Biochemist: The target is the exodeoxyribonuclease 7 small subunit from Betaproteobacteria: MAKPGSETTFERALAELEKLVAQMEGGKLSLEQALEAHKRGLELARFCQERLDAAQRQVKVLEGEVLKKLALEPEPGDGA

The starting nanobody, numbered sequentially along its chain, is: EVQLVESGGGLVQAGGSLRLSCVASGITLKNDSLAWYRQPPGNERDWVATIIYRVKFYADSVKGRFTVSRDNAKNTLYLQMNSLEPEDTATYYCWDSQNQIWGQGTLVTVSS

Co-folded model of the target and the binder:
Amino acid sequence: MAKPGSETTFERALAELEKLVAQMEGGKLSLEQALEAHKRGLELARFCQERLDAAQRQVKVLEGEVLKKLALEPEPGDGA
Amino acid sequence: EVQLVESGGGLVQAGGSLRLSCVASGITLKNDSLAWYRQPPGNERDWVATIIYRVKFYADSVKGRFTVSRDNAKNTLYLQMNSLEPEDTATYYCWDSQNQIWGQGTLVTVSS
Repeated sequence: MAKPGSETTFERALAELEKLVAQMEGGKLSLEQALEAHKRGLELARFCQERLDAAQRQVKVLEGEVLKKLALEPEPGDGA
Repeated sequence: EVQLVESGGGLVQAGGSLRLSCVASGITLKNDSLAWYRQPPGNERDWVATIIYRVKFYADSVKGRFTVSRDNAKNTLYLQMNSLEPEDTATYYCWDSQNQIWGQGTLVTVSS
């Protein structure tokens, strides 16, 4: 996973989002509470999505570095 | 100007299906928290379904029967309602969390 602090923050955000979803699905929130839950849920979902996108970009960067190293490696019969 | 317009309501028999649409203008629905609410006659407005990014979730009373979806190209939110029951009779509203606005509503009447 990510570094300890980063992982903890992402896991807390996901847990809070799951709790908000459960509260909404339970049908016990007042209208005002449900609308506030939507706003908070959007904030949490954006945070989680940004962390996932950042991680995906890191994977693509690492893949690119590997491909550059493979392209620079001598092939059999090439540079002998 | 930000505006939401619902359509697709009407009279339908129990067990039937209906699809509601909510067309947005002045905003992009992508990456937003969008929801359907309903107000039964003489009652408070209740939450029905929400879509946030790719996550969809539903009130227990409609789970398995209703499906929320979004068409980003048409900037439209949908609610597919199947196996309708008389208790589903209500005015249905779409809600945009980011701008905190409601549509004008579309009436769904389910007869027994």

Structural biologist: All the structures and mutation effects here are computed predictions, not measurements.

Biochemist: Should I expect Ser33Gly, Tyr53Glu and Phe57Leu in the nanobody to boost binding?

Structural biologist: No, expect a decline. In the starting design, Ser33 in CDR1 rests against target Leu42. In CDR2, Tyr53 lies along the target's Ala45, Arg46 and Gln49, while Phe57 covers its Val21, Met24 and Glu25. The candidate has no reliable placement. All three side chains shrink, so lost packing is plausible, but I can't separate their effects.

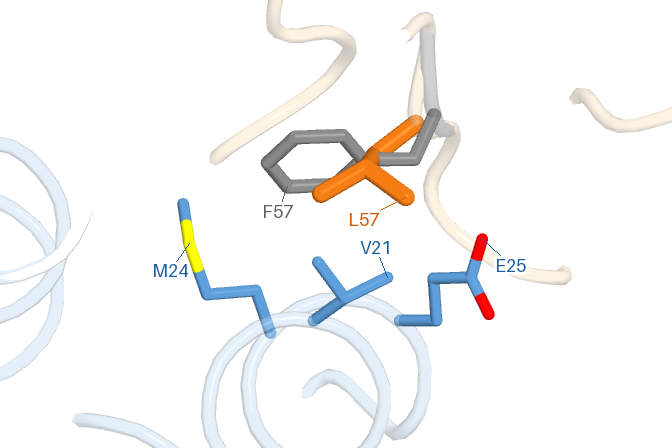
Phe57Leu laid onto the earlier pose, with the old side chain gray, the new one orange and target Val21, Met24 and Glu25 blue. Dashes in these pictures mark polar contacts in a single prediction; the discussion ignores those that don't recur across predictions.

Biochemist: Does Arg54Lys with Phe57Gln leave binding unchanged?

Structural biologist: No, predicted binding goes down. The binder's Arg54 has no consistent partner, and lysine keeps its charge. Glutamine, however, replaces the ring over target Val21 and Met24 with a polar amide. That makes it my main suspect, though the candidate's position is too uncertain to show new contacts.

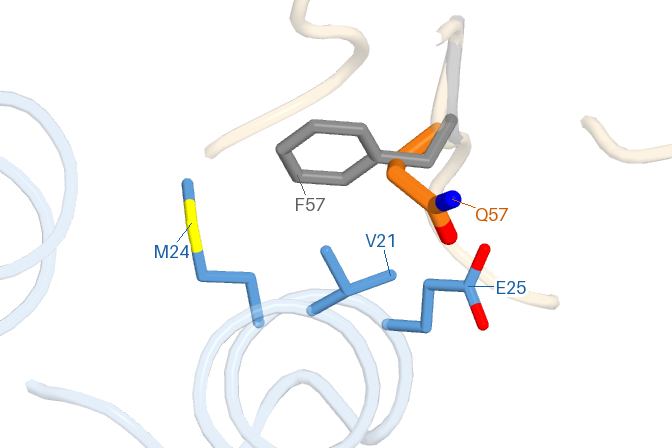
Phe57Gln laid onto the earlier pose, beside target Val21, Met24 and Glu25.

Biochemist: Is the candidate with Phe57Leu and Gln100Lys predicted to bind more strongly?

Structural biologist: No, it appears to bind more weakly, with no clear docking position. Leucine is hydrophobic but may cover target Val21 and Met24 less well than a broad ring. Gln100 in CDR3 only grazes target Lys39, yet a lysine there could add charge repulsion.

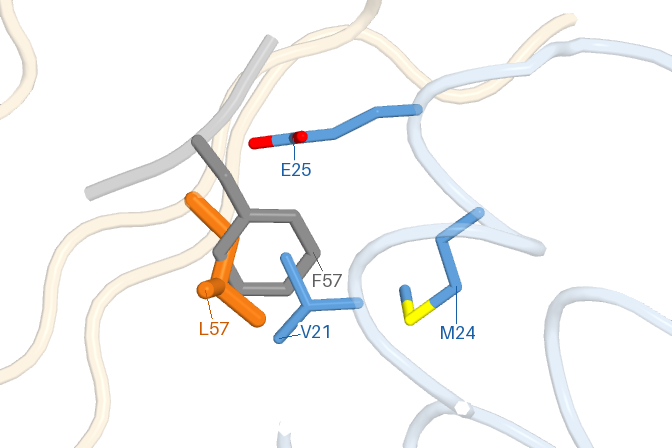
Phe57Leu with target Val21, Met24 and Glu25.

Biochemist: Should I expect a boost from Ser33Met, Tyr53Gln and Arg54Leu?

Structural biologist: No, expect a decline, so the starting design remains the running best. The new contacts are uncertain. Methionine may crowd target Leu42, where serine fits, and glutamine offers less nonpolar surface than tyrosine around target Ala45. The binder's Arg54 has no stable contact to lose.

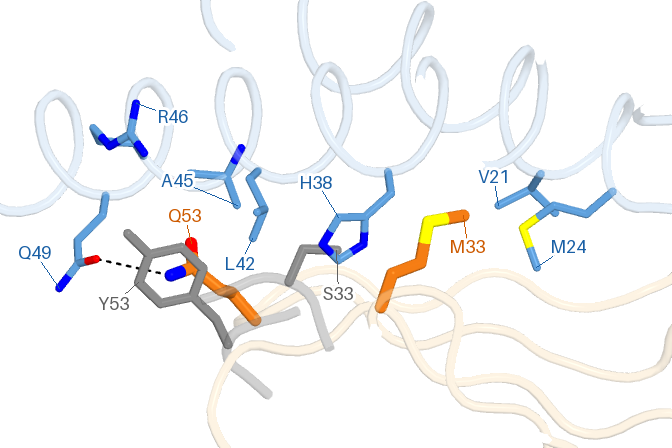
Tyr53Gln and Ser33Met with target residues including His38, Leu42, Ala45, Arg46 and Gln49.

Biochemist: Do Thr50Ser, Tyr53Ile and Tyr58Met leave binding unchanged?

Structural biologist: No, predicted binding goes up, and this becomes the running best. Ser50 keeps threonine's hydrogen bond and packing with target His38. Ile53 retains target Ala45 but trades Arg46 and Gln49 for Leu42, a natural partner for an aliphatic side chain. Met58, like the tyrosine, only brushes target Glu25.

Elsewhere, binder Ile52 now meets target His38, and binder Asp60 presses against target Glu25 despite their like charges. CDR2 may be sitting more snugly, but no single mutation can take the credit.

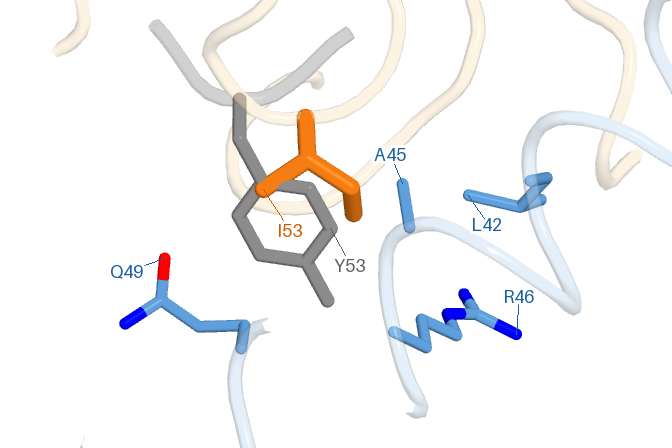
Tyr53Ile with target Leu42, Ala45, Arg46 and Gln49.

Biochemist: On that background, are Ser50Glu and Ser97Ile predicted to strengthen binding?

Structural biologist: No, predicted binding is far weaker, and the candidate can't be placed with confidence. The binder's Ser50 and Ser97 both touch target His38, with Ser50 hydrogen-bonding to it. I infer that there is too little room around that ring for a long acidic side chain, a branched hydrophobic one, or both.

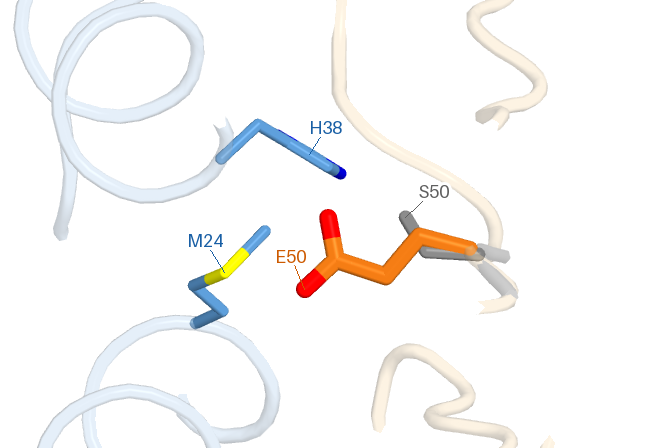
Ser50Glu laid onto the earlier pose, beside target Met24 and His38.

Biochemist: Should I expect Ser50Thr with Phe57Leu to boost binding?

Structural biologist: No, expect a steep decline, with no dependable arrangement of the complex. Threonine can hydrogen-bond to target His38, as the starting design shows, so I lean toward blaming the lost ring over target Val21 and Met24. Still, the restored methyl group might fit this background less well.

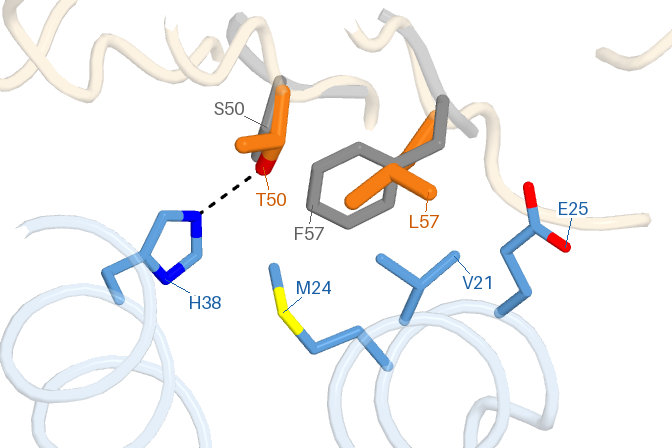
Phe57Leu and Ser50Thr with target Val21, Met24, Glu25 and His38.

Biochemist: Do Ser50Asp and Val55Ile leave binding unchanged?

Structural biologist: No, computed binding drops sharply, and the new contacts can't be read. Aspartate replaces the small neutral hydroxyl at target His38 with a carboxylate, which is costly to bury. Val55Ile just adds a carbon to a side chain that skims target Leu17. Aspartate seems the likelier cause.

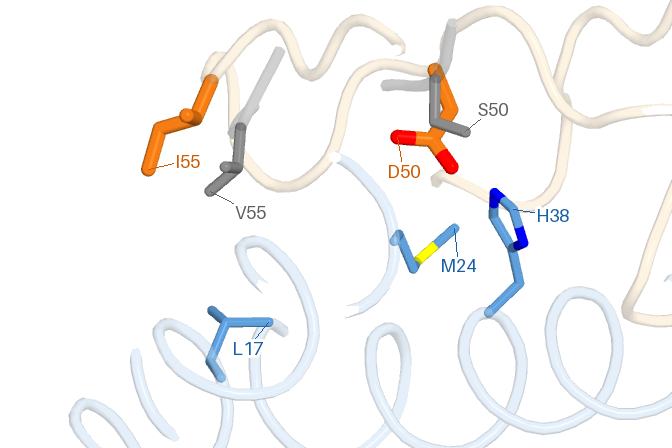
Ser50Asp and Val55Ile laid onto the earlier pose, beside target Leu17, Met24 and His38.

Biochemist: Is the candidate with Ile53Asn and Val55Leu predicted to bind more strongly?

Structural biologist: No, it appears to bind more weakly. Leu55 does settle against target Leu17, which valine hardly reaches. But Asn53 gives up isoleucine's packing against the target's Leu42 and Ala45, and only grazes its Ala45, Arg46 and Gln49. That hydrophobic loss probably outweighs any gain.

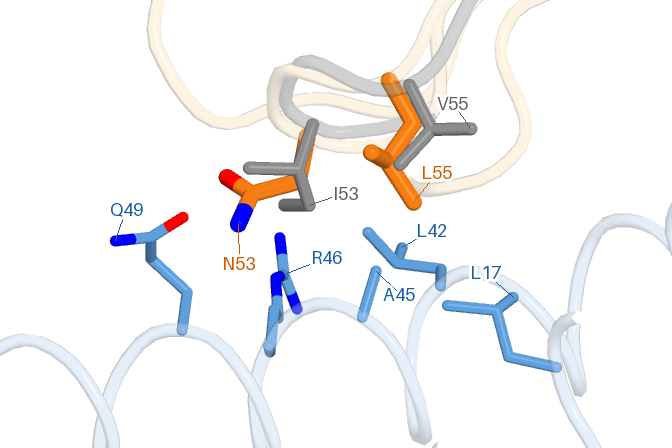
Ile53Asn and Val55Leu with target Leu17, Leu42, Ala45, Arg46 and Gln49.

Biochemist: Should I expect Asn31Asp and Ala35Phe to improve binding?

Structural biologist: No, expect a large decline, with no well-defined complex. Asn31 makes a backbone hydrogen bond to target Arg46, which aspartate could in principle keep. Ala35 already reaches target His38 with just a methyl group, so a phenyl ring there probably collides with it.

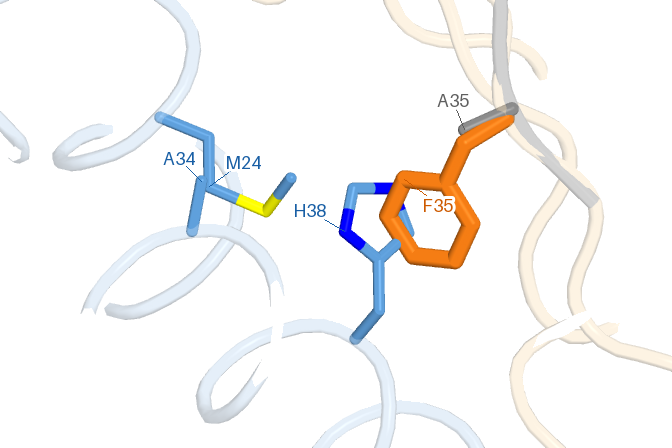
Ala35Phe laid onto the earlier pose, beside target Met24, Ala34 and His38.

Biochemist: Does Phe57Asn with Met58Lys leave binding as it is?

Structural biologist: No, predicted binding falls a long way, and the binder's placement becomes uncertain. Met58 scarcely touches target Glu25, though lysine might be attracted to that acid. Any such benefit seems outweighed by putting a short polar amide where the ring covers target Val21 and Met24.

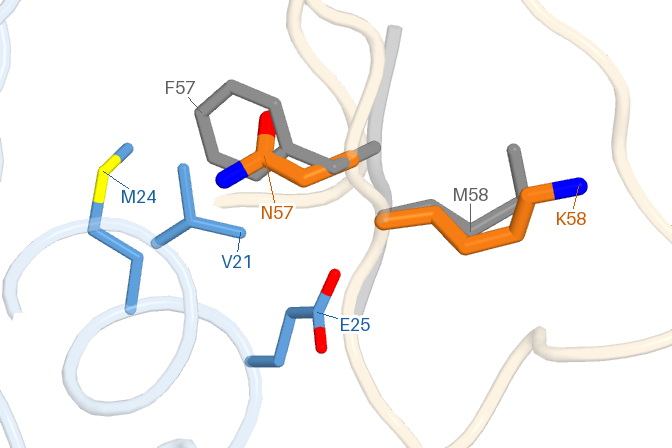
Phe57Asn and Met58Lys with target Val21, Met24 and Glu25.

Biochemist: Are Met58Asn and Gln98Trp predicted to give stronger binding?

Structural biologist: No, binding appears weaker. Asn58 stays at the fringe of target Glu25, as methionine does. In CDR3, Trp98 lies against target Leu42 and Arg46 but forfeits glutamine's hydrogen bond to that arginine. The extra surface may not repay the lost bond, although Met58Asn could also contribute.

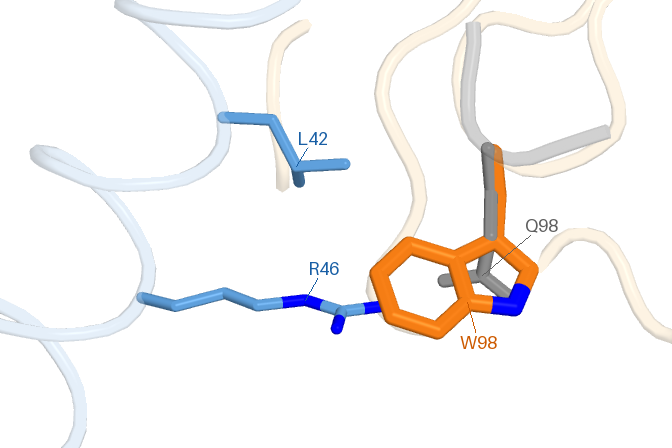
Gln98Trp with target Leu42 and Arg46.

Biochemist: Should I expect a boost from Asp32Val and Phe57Arg?

Structural biologist: No, expect a severe decline, without trustworthy new contacts. The binder's Asp32 only brushes target Leu42, so its contacts explain little. Arg57 could in principle pair with target Glu25, but it also brings a charge to the target's nonpolar Val21 and Met24, probably a poor trade.

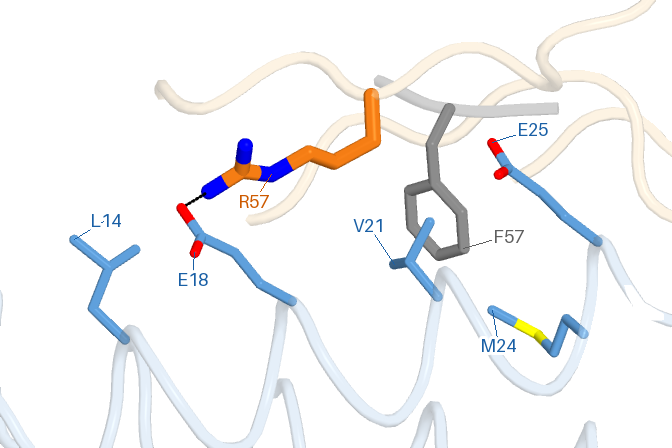
Phe57Arg with target Leu14, Glu18, Val21, Met24 and Glu25.

Biochemist: Do Arg54Asp and Trp95Ile leave binding unchanged?

Structural biologist: No, modelled binding drops heavily, and no convincing orientation emerges. In the running best, Arg54 hydrogen-bonds to target Gln49, and Trp95 in CDR3 leans on target Leu35. Aspartate shortens the first side chain and reverses its charge, while isoleucine may leave a hollow where the indole sits. Either could matter.

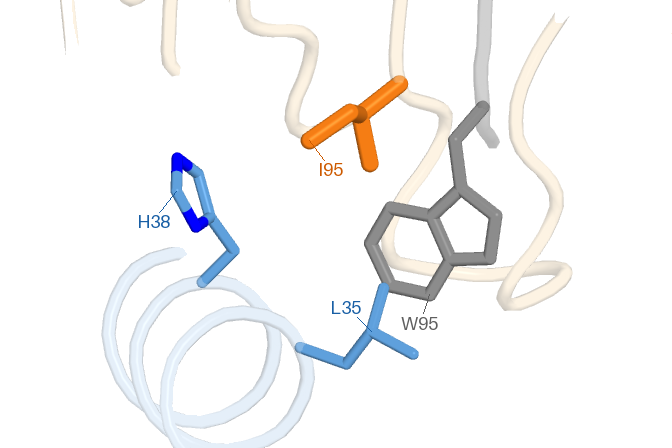
Trp95Ile with target Leu35 and His38.

Biochemist: Is the candidate with Ala35Tyr and Trp95Lys predicted to bind more strongly?

Structural biologist: No, it appears to bind far more weakly, and its geometry is unresolved. Tyrosine, like phenylalanine, probably overfills alanine's space against target His38. Lysine meanwhile replaces the broad aromatic surface on target Leu35 with a flexible, charged chain.

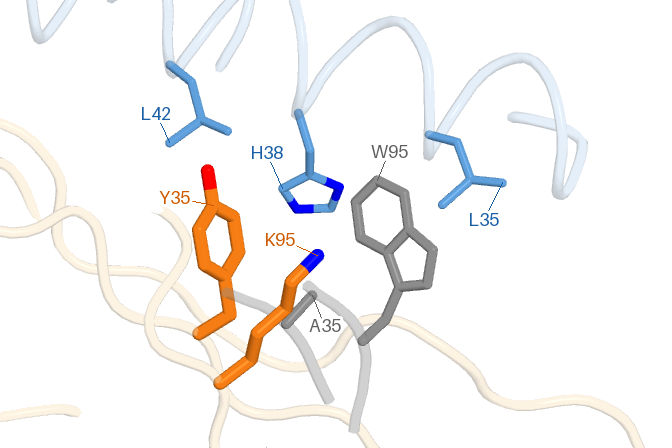
Ala35Tyr and Trp95Lys with target Leu35, His38 and Leu42.

Biochemist: Should I expect Ser33Pro and Phe57His to boost binding?

Structural biologist: No, expect a large drop, with the binder's position left in doubt. Proline could distort the backbone where Ser33 meets target Leu42. Histidine keeps a flat ring, but a smaller, more polar one that may suit target Val21 and Met24 poorly.

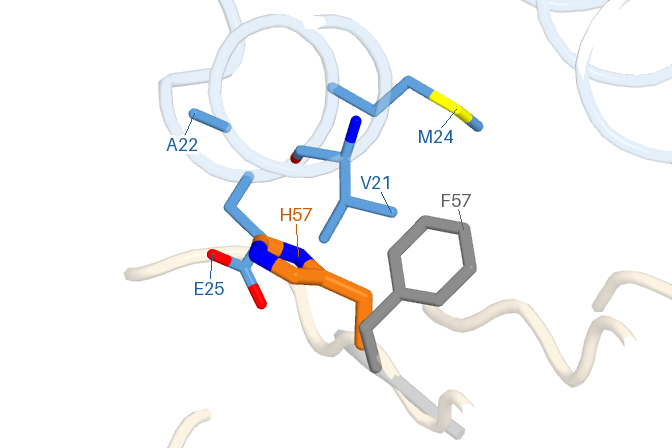
Phe57His laid onto the earlier pose, beside target Val21, Ala22, Met24 and Glu25.

Biochemist: Is binding unchanged with Ser33Ala and Phe57Glu?

Structural biologist: No, predicted binding is much lower, and no settled interface forms. Alanine merely removes a hydroxyl beside target Leu42. Glutamate looks more damaging, since it would replace the ring with a charge next to the target's hydrophobic Val21 and Met24 and its acidic Glu25.

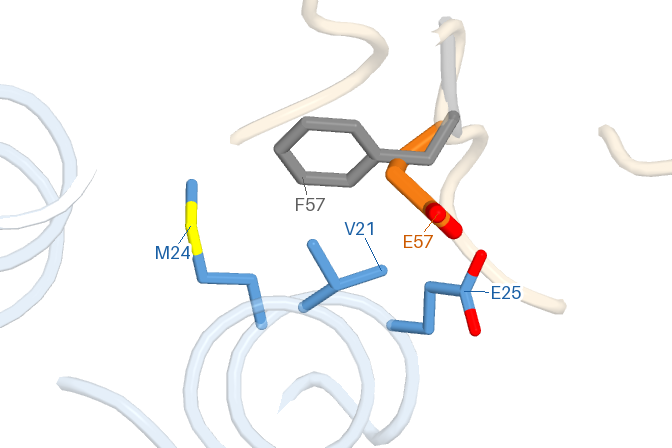
Phe57Glu laid onto the earlier pose, beside target Val21, Met24 and Glu25.

Biochemist: Is the candidate with Ile52Leu and Val55Ile predicted to bind more strongly?

Structural biologist: Yes, it appears to, and both mutations join the running best. Leu52 sits against target His38, Gly41 and Leu42, just as isoleucine does. Ile55 turns valine's glancing touch on target Leu17 into proper packing, while framework Trp47 loses contact with target His38.

The longer hydrophobic reach is a plausible cause, though leucine's shape may help too. It also suggests that aspartate is the problem in the earlier pairing of Ser50Asp with Val55Ile.

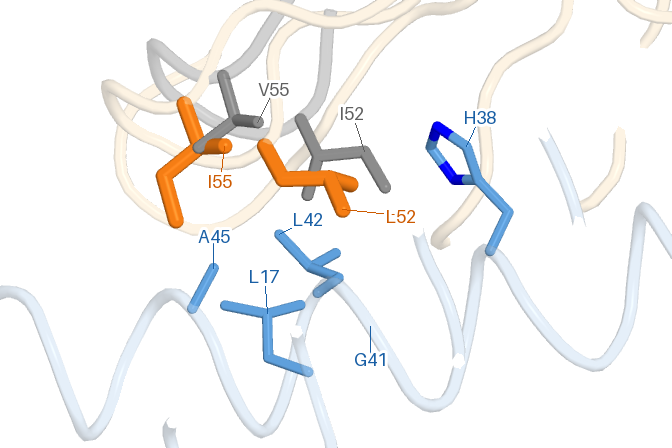
Ile52Leu and Val55Ile with target Leu17, His38, Gly41, Leu42 and Ala45.

Biochemist: Should I expect Leu29Lys and Arg54Met to boost binding?

Structural biologist: Yes, a boost is likely, and both are kept. Neither leucine nor lysine at binder position 29 contacts the target consistently. Arg54 by now only grazes target Gln49, whereas Met54 lies against it. That uncharged packing may help, but binder Asn31 loses its backbone hydrogen bond to target Arg46, and binder Ser33 its packing against target Leu42. The contacts therefore explain the gain only partly.

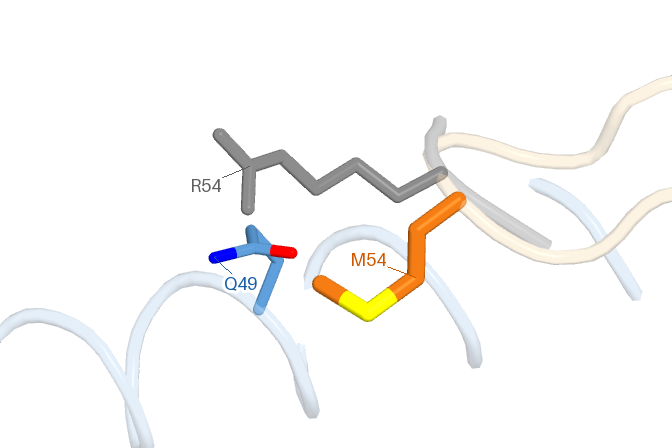
Arg54Met with target Gln49.

Biochemist: Which design is best overall?

Structural biologist: That candidate, which carries Leu29Lys, Thr50Ser, Ile52Leu, Tyr53Ile, Arg54Met, Val55Ile and Tyr58Met. It is predicted to bind far better than the start, with moderate confidence in the modelled interface. Its sequence is: EVQLVESGGGLVQAGGSLRLSCVASGITKKNDSLAWYRQPPGNERDWVASILIMIKFMADSVKGRFTVSRDNAKNTLYLQMNSLEPEDTATYYCWDSQNQIWGQGTLVTVSS

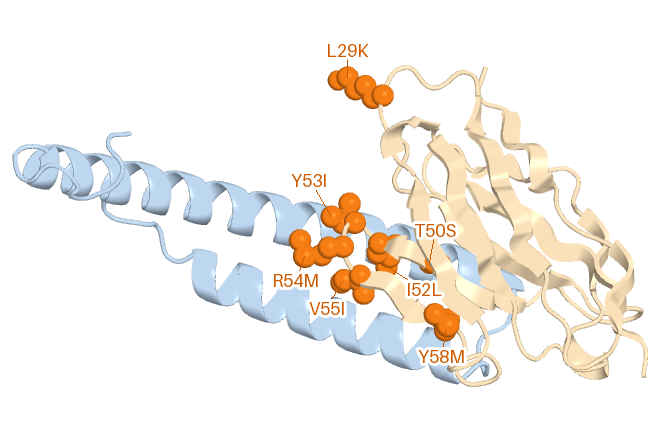
The final complex, with the target pale blue, the binder pale orange and side chains that differ from the start as orange spheres.

Biochemist: So what does this target want from a binder?

Structural biologist: The predictions favor a largely hydrophobic CDR2 laid against the target's helices. Phe57 covers target Val21 and Met24, and every candidate replacing it fares worse, though always with other mutations alongside. Aliphatic side chains suit its neighbors: Leu52 and Ile53 around target Leu42, and Ile55 on target Leu17, with Met54 against target Gln49.

Around target His38 they favor small binder residues, with Ala35 for close packing and Ser50 and Ser97 for hydrogen bonds. The binder's aromatic Tyr37, Trp95 and Trp102 cover the patch formed by target Leu31 and Leu35, and its Trp47 meets target Met24, although of these only Trp95 is varied. Polar contacts complete the modelled site: binder Asp32 and Gln98 engage target Arg46, and binder Lys63 forms a salt bridge with target Glu25.

Because the mutations come in groups, what to avoid is an inference. In the binder, the predictions disfavor bulk at position 35, acids at 50, acidic or amide side chains at 53, and losing the aromatic residues at 57 and 95.